The target is toxin RelG from Streptomycetaceae: MKYAFRFTTAAQRQLRTISRPDAMRILTALTALGDDPYRQDADVKKLTGPSGLYRLRVGSYRIAYQINDGELLILVVKVGDRRDVYRNL

The starting binder is an antibody Fv: VH: EVQLVQSGAEVKKPGSSVKVSCKASGGIFSDFFFSWVRQAPGQGLEWMGVIAAISGLTNYAQKFQGRVTITADESTSTAYMELSSLRSEDTAVYYCARHRINLDDGLYIAYWGQGTLVTVSS VL: NFMLTQPHSVSESPGKTVTISCTRSSGSIGRSYVQWYQQRPGSAPTTVIYDDSKRFSGVPDRFSGSIDSSSNSASLTISGLKTEDEADYYCQSEDNTSNYWVFGGGTKLTVL

Modelled complex:
Amino acid sequence: MKYAFRFTTAAQRQLRTISRPDAMRILTALTALGDDPYRQDADVKKLTGPSGLYRLRVGSYRIAYQINDGELLILVVKVGDRRDVYRNL
Amino acid sequence: EVQLVQSGAEVKKPGSSVKVSCKASGGIFSDFFFSWVRQAPGQGLEWMGVIAAISGLTNYAQKFQGRVTITADESTSTAYMELSSLRSEDTAVYYCARHRINLDDGLYIAYWGQGTLVTVSS
Amino acid sequence: NFMLTQPHSVSESPGKTVTISCTRSSGSIGRSYVQWYQQRPGSAPTTVIYDDSKRFSGVPDRFSGSIDSSSNSASLTISGLKTEDEADYYCQSEDNTSNYWVFGGGTKLTVL
């Protein structure tokens, strides 16, 4: 069963600043998570925090997301380049 | 610029409920995560739960599961914590706290509200 | 769940260095990040250290955080103590399974 995606305002804005080829690579990798968000072959790390966030790595990009199994939903909360990890928003 | 302004002190009777508000400014409300932390008089800090503002997804500490409800209202940029079936040991200062995210590491609390005293007495 | 044990109080003279310990009762302290908070009397807490050793914005570099895996503990070290550092200090970490956050019992720092 496929999971649907939702993107925060910040994640949408961040995707729009990324080159079209890189944005497509990110979206392709997210589509694979939508088929199985717990797949073992994705470059995924569980992030610290009480909300249970995960981080997908695609090249130099980091994508933070939540999984809502009850609604079959993956919520993408932030997209950033690793070079931007020192900038707290 | 970043502010978390909480509602005023409350006096409640045992068995009732309280709902504390936390109005957030300085950013896009739906992009943030909010925790609630309480502190009984003369005691330490106690984490109660968290909400992701965009989704409404919550995680509650086991001690409060079934009594606490944390909500978020984007239209008013306000997070809420409601605690039901109040007892005298629920007398505490209740803090809201706003997280930041480090994409390599995770969430951490960056900003704290001023606190709201809730007194439960007959 | 686990507990984080801190000394109840510590004291030290201005200009000296103090270390506040935070020992985790079960599970490895190295699997989760430790945060440190300062709370002056009558005030809300403020974040001092996040992610084990990173100083929050505006925190002087005389504050530092560290992890000792062999003793399963974290430490907050404050050098060049000032009277304004007199406060309660809390460590905090995360349960590895539930993601619940757990605070230490707190340490009252007195600067004499």

The site centers on target loop T48–S51 and strand residues including L53, R62, Q66 and K78, with further contacts around T8 and N88. Binder residues carry the prefix H: (heavy chain) or L: (light chain), while unprefixed residues belong to the target. Numbering runs sequentially along each chain. Each variant is built on the template, meaning the best design so far. The structures are modeled, so every binding effect is a prediction rather than a measurement.

Variant H:F33M/H:R100N has far lower predicted affinity than the template. In the starting design, H:F33 rests against S51, L53 and V77, and H:R100 lies against N88. The variant cannot be placed reliably on the target. Losing an aromatic ring on a largely nonpolar patch may contribute, but the swaps cannot be separated.

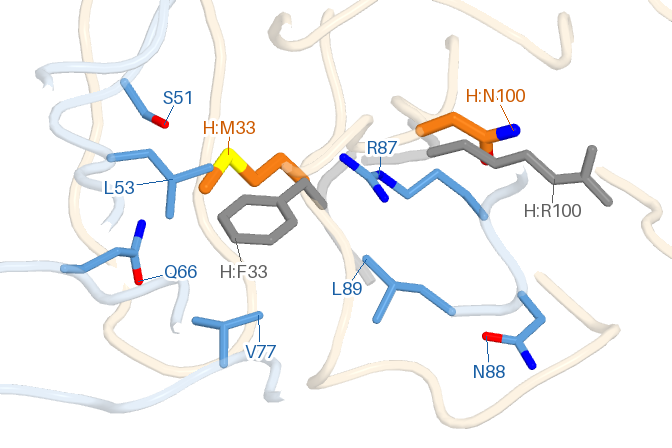
H:F33M/H:R100N near S51, L53, V77 and N88, with old side chains gray, new ones orange and target residues blue. Each close-up shows one of several predicted models, with close polar atoms joined by dashes; a bond that most other predictions lack is treated as absent in the text.

For H:D31S/L:E94D, the predicted effect on binding is strongly unfavorable. In the template, H:D31 hydrogen-bonds to the A10 backbone, while L:E94 touches T48 and bonds to the G49 backbone. Both side chains become smaller, but without a dependable model of the complex the cause stays open.

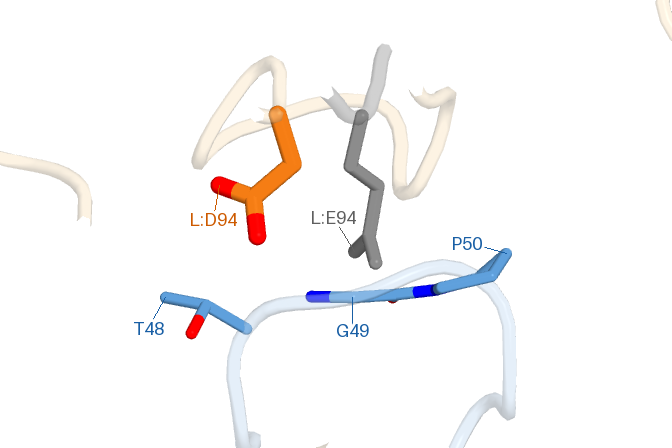
L:E94D beside target residues T48, G49 and P50.

Between H:R100Y/L:E94H and the template, predicted binding favors the template by a wide margin. Rings replace flexible, charged side chains at N88 and at the central loop. The variant's position is uncertain, so its new contacts are unknown.

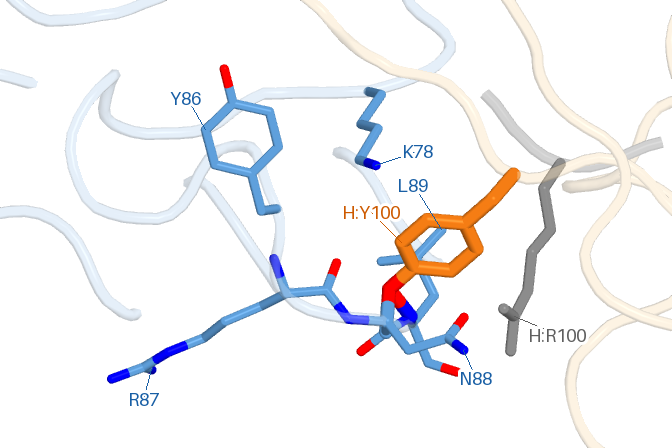
H:R100Y with target residues K78 and Y86–L89.

H:F33M/H:S55H is expected to weaken binding greatly. The ring over L53 is removed again, and a bulkier histidine replaces the serine that hydrogen-bonds to Q66. No trustworthy binding mode emerges. The repeated loss casts suspicion on H:F33M without isolating it.

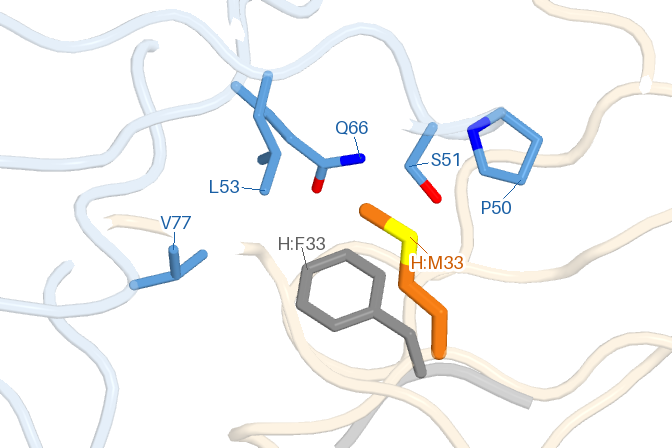
H:F33M laid onto the earlier design's pose, near S51, L53, Q66 and V77.

Variant H:L107W/L:Y33H falls far below the template in computed affinity. H:L107 normally pairs its backbone with that of T48 and fits against G49 and L53, while L:Y33 leans on T48. Tryptophan may crowd this space, although the modeled complex is too uncertain to show it.

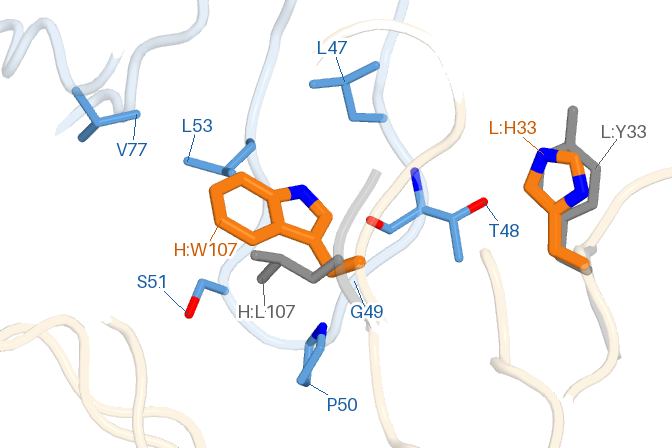
H:L107W/L:Y33H laid onto the earlier design's pose, near L47–S51, L53 and V77.

The computed call on H:I54A/H:L107F is strongly unfavorable for binding. Alanine trims a side chain touching T8 and L75, and phenylalanine puts another aromatic ring at H:107. The variant again lacks a reliable placement, consistent with limited room beside the loop, though either swap could contribute.

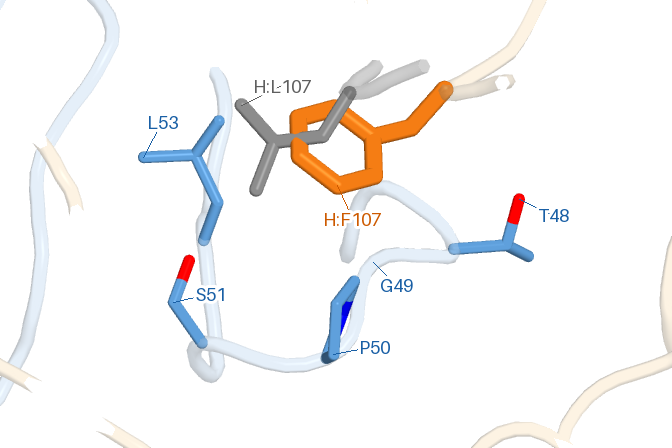
H:L107F beside target residues T48–S51 and L53.

Comparing L:Y100E with the template, the predicted binding advantage goes to the variant. Neither tyrosine nor glutamate at this CDR-L3 position keeps a steady hold on the target, so contacts do not explain the gain. Added negative charge may complement a site rich in lysine and arginine. L:Y100E joins the template.

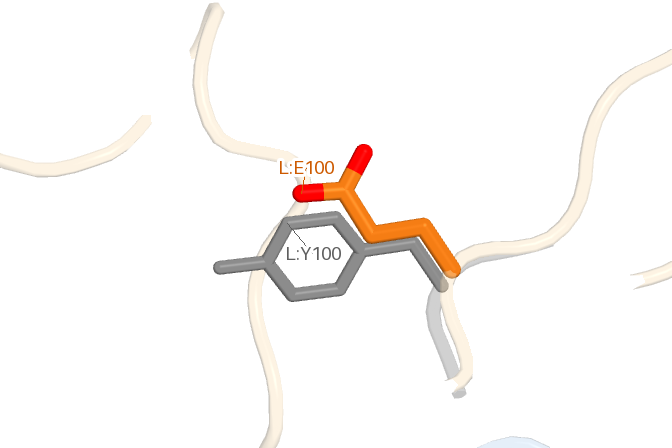
L:Y100E, with no target residue close enough to draw.

H:F34Y/L:E94H is expected to weaken binding sharply. H:34 makes no lasting target contact in either form. Histidine at L:94 keeps the bond to the G49 backbone and reaches P50, but loses the hydrogen bond that glutamate makes to T48 in this template. Loop contacts from H:H99, H:L107 and L:Y33 also lapse. A looser grip on the loop plausibly outweighs new contacts at A10, Q66 and N88.

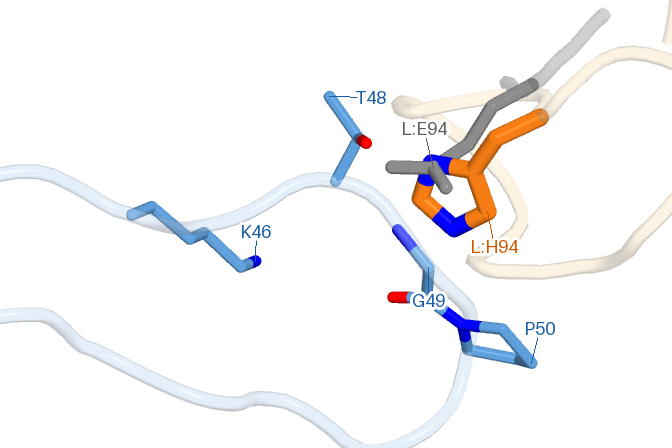
L:E94H with target residues K46 and T48–P50.

Variant H:N59G/H:I101D has much lower modeled affinity than the template. Glycine removes the amide that bonds to the P50 backbone, and aspartate replaces an isoleucine that grazes L47, L53, A64 and K78. A lost hydrogen bond and a charge in mostly nonpolar surroundings could both be costly, but the variant yields no credible pose to inspect.

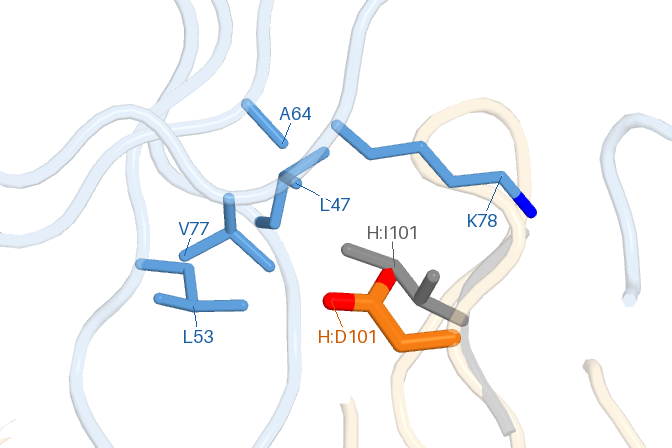
H:I101D laid onto the earlier design's pose, near L47, L53, A64, V77 and K78.

Evaluated for binding, H:R100Y/L:E94D is predicted to be unfavorable. Tyrosine trades arginine's bond to the N88 backbone for bonds to K78 and the R87 backbone, and touches L89. Aspartate preserves glutamate's contacts with T48 and G49. Despite some gains elsewhere, H:D105 loses its backbone bond to T48, H:H99 leaves P50 and H:L57 leaves Q66. The shorter acid may hold the loop only at the cost of shifting its neighbors.

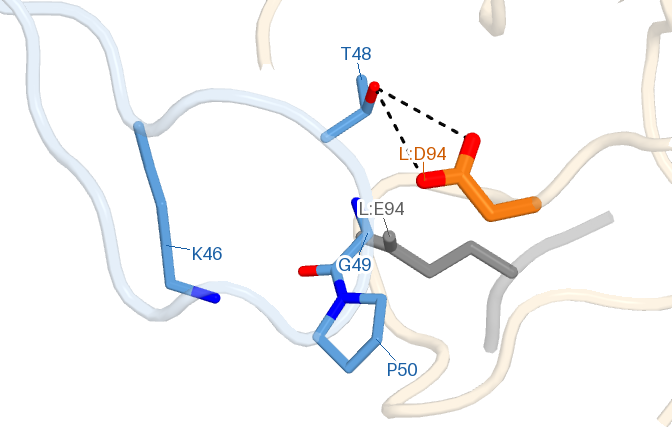
L:E94D with target residues K46 and T48–P50.

Against H:L107D/L:W101E, the template holds the advantage in predicted binding. Aspartate retains the backbone pairing with T48 and adds hydrogen bonds to S51. However, glutamate touches only P50 where tryptophan also covers G49, and H:S55 loses its bond to Q66. The new polar contacts apparently fail to repay the loss of nonpolar cover over the loop.

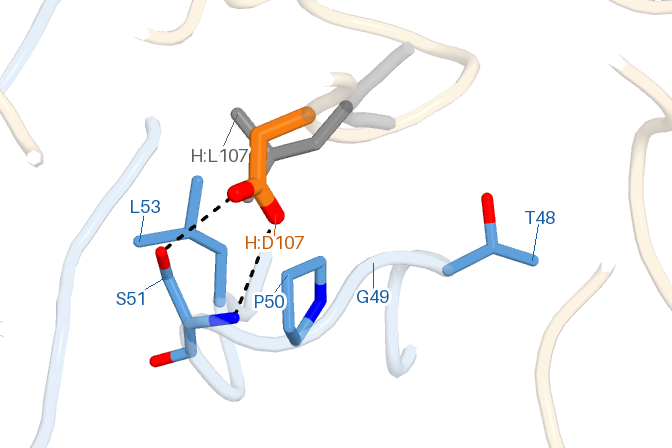
H:L107D beside target residues T48–S51 and L53.

H:L103F is expected to weaken binding. Both side chains lie against R62 and K78, and phenylalanine exchanges G80 for A64 and V79. These contacts do not explain the decline, but as a lone swap it suggests that branched leucine fits between the long basic side chains better than a rigid ring.

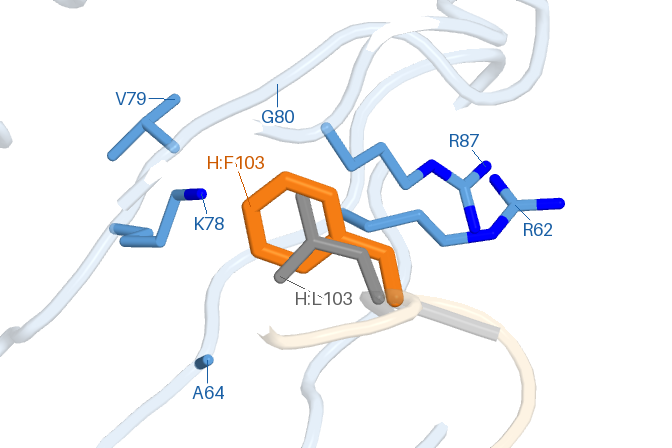
H:L103F among target residues R62, A64 and K78–G80.

Variant H:I54A/H:R100Y has higher predicted affinity than the template. Alanine keeps T8, touches V77 instead of L75 and gives up a backbone bond to R6. Tyrosine only brushes N88, where arginine makes a hydrogen bond. Elsewhere, H:L107 gains P50 and H:L57 loses N68. The gain has no obvious source in these contacts and may reflect a small reseating of the binder. Each swap appears in earlier losses, so partners and background seem to matter. Both enter the template.

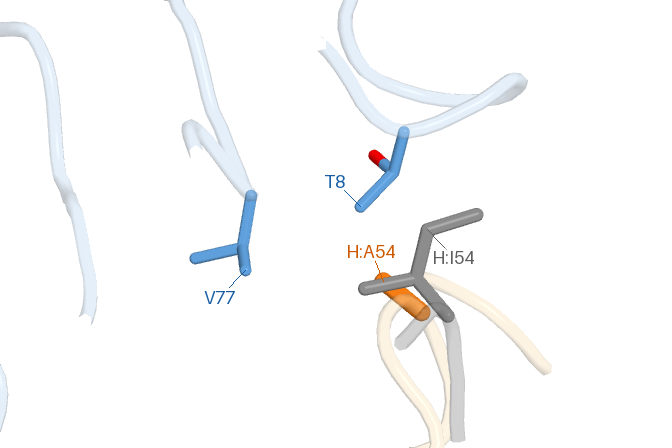
H:I54A near T8 and V77, with the old binder laid onto the new pose.

For H:L57I/L:Y33I, the computed effect on binding is favorable. H:I57 keeps Q66 but releases L75, L:I33 maintains the contact with T48, and H:I101 withdraws from K78. No added contact accounts for the improvement, although the compact, branched side chains may fit more comfortably. Both swaps are carried forward.

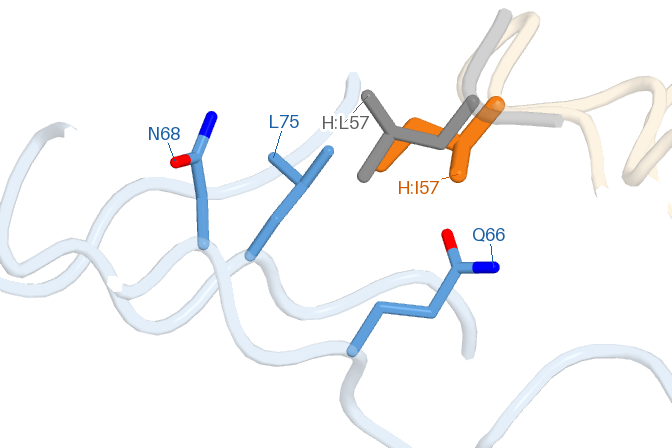
H:L57I with target residues Q66, N68 and L75.

Between H:F33E/L:N99W and the template, modeled binding heavily favors the template. Glutamate hydrogen-bonds to S51 but abandons phenylalanine's packing against L53. Tryptophan spreads over K46, P50 and G52 but forfeits asparagine's hydrogen bond to K46. Although H:V50 and H:L103 gain contacts, H:D105 loses its backbone bond to T48 and H:L107 leaves P50, again suggesting a disturbed hold on the loop.

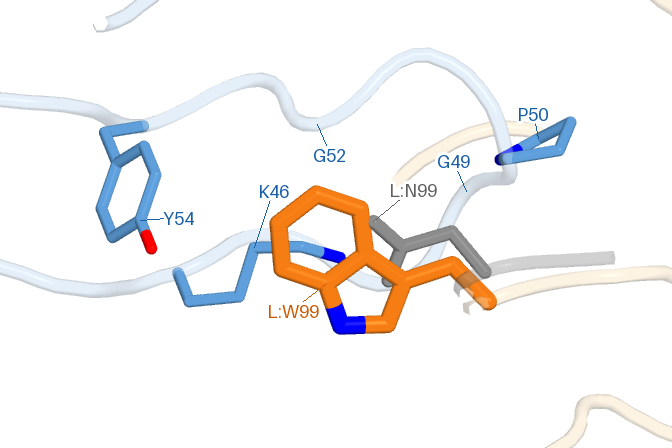
L:N99W with target residues K46, G49, P50, G52 and Y54.

The best design, H:I54A/H:L57I/H:R100Y/L:Y33I/L:Y100E, has a confidently modeled interface and is predicted to bind far better than the starting Fv: VH: EVQLVQSGAEVKKPGSSVKVSCKASGGIFSDFFFSWVRQAPGQGLEWMGVIAAASGITNYAQKFQGRVTITADESTSTAYMELSSLRSEDTAVYYCARHYINLDDGLYIAYWGQGTLVTVSS VL: NFMLTQPHSVSESPGKTVTISCTRSSGSIGRSIVQWYQQRPGSAPTTVIYDDSKRFSGVPDRFSGSIDSSSNSASLTISGLKTEDEADYYCQSEDNTSNEWVFGGGTKLTVL

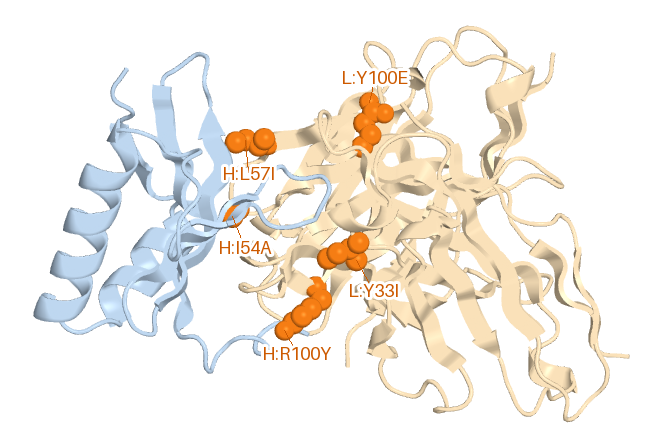
The final complex, with the target pale blue, the binder pale orange and side chains that differ from the start as orange spheres.

The predictions favor a binder that encloses the T48–S51 loop. H:D105 and H:L107 pair with the T48 backbone, while L:E94 and H:N59 bond to the backbone at G49 and P50, respectively. H:W47, H:V50, H:H99 and L:W101 surround P50, and aromatic H:F33 and aliphatic H:L107 cover L53. Around this core, acids meet the target's basic residues: H:D31 with K78, H:D104 with R55 and R62, H:D105 with K45, and L:E94 with K46. Small polar side chains at H:55 and L:99 bond to Q66 and K46, and leucine suits H:103.

The favored changes are a small residue at H:54, isoleucine at H:57 and L:33, tyrosine at H:100 against Y86 and L89, and an acid at L:100. Only the last is shown to help on its own. The predictions argue against phenylalanine at H:103 and, less directly because the swaps are paired, against aromatics or aspartate at H:107, acids at H:101 or L:101, and replacing H:F33 or L:E94. Extra contacts are not expected to pay off when they loosen the hold on the central loop.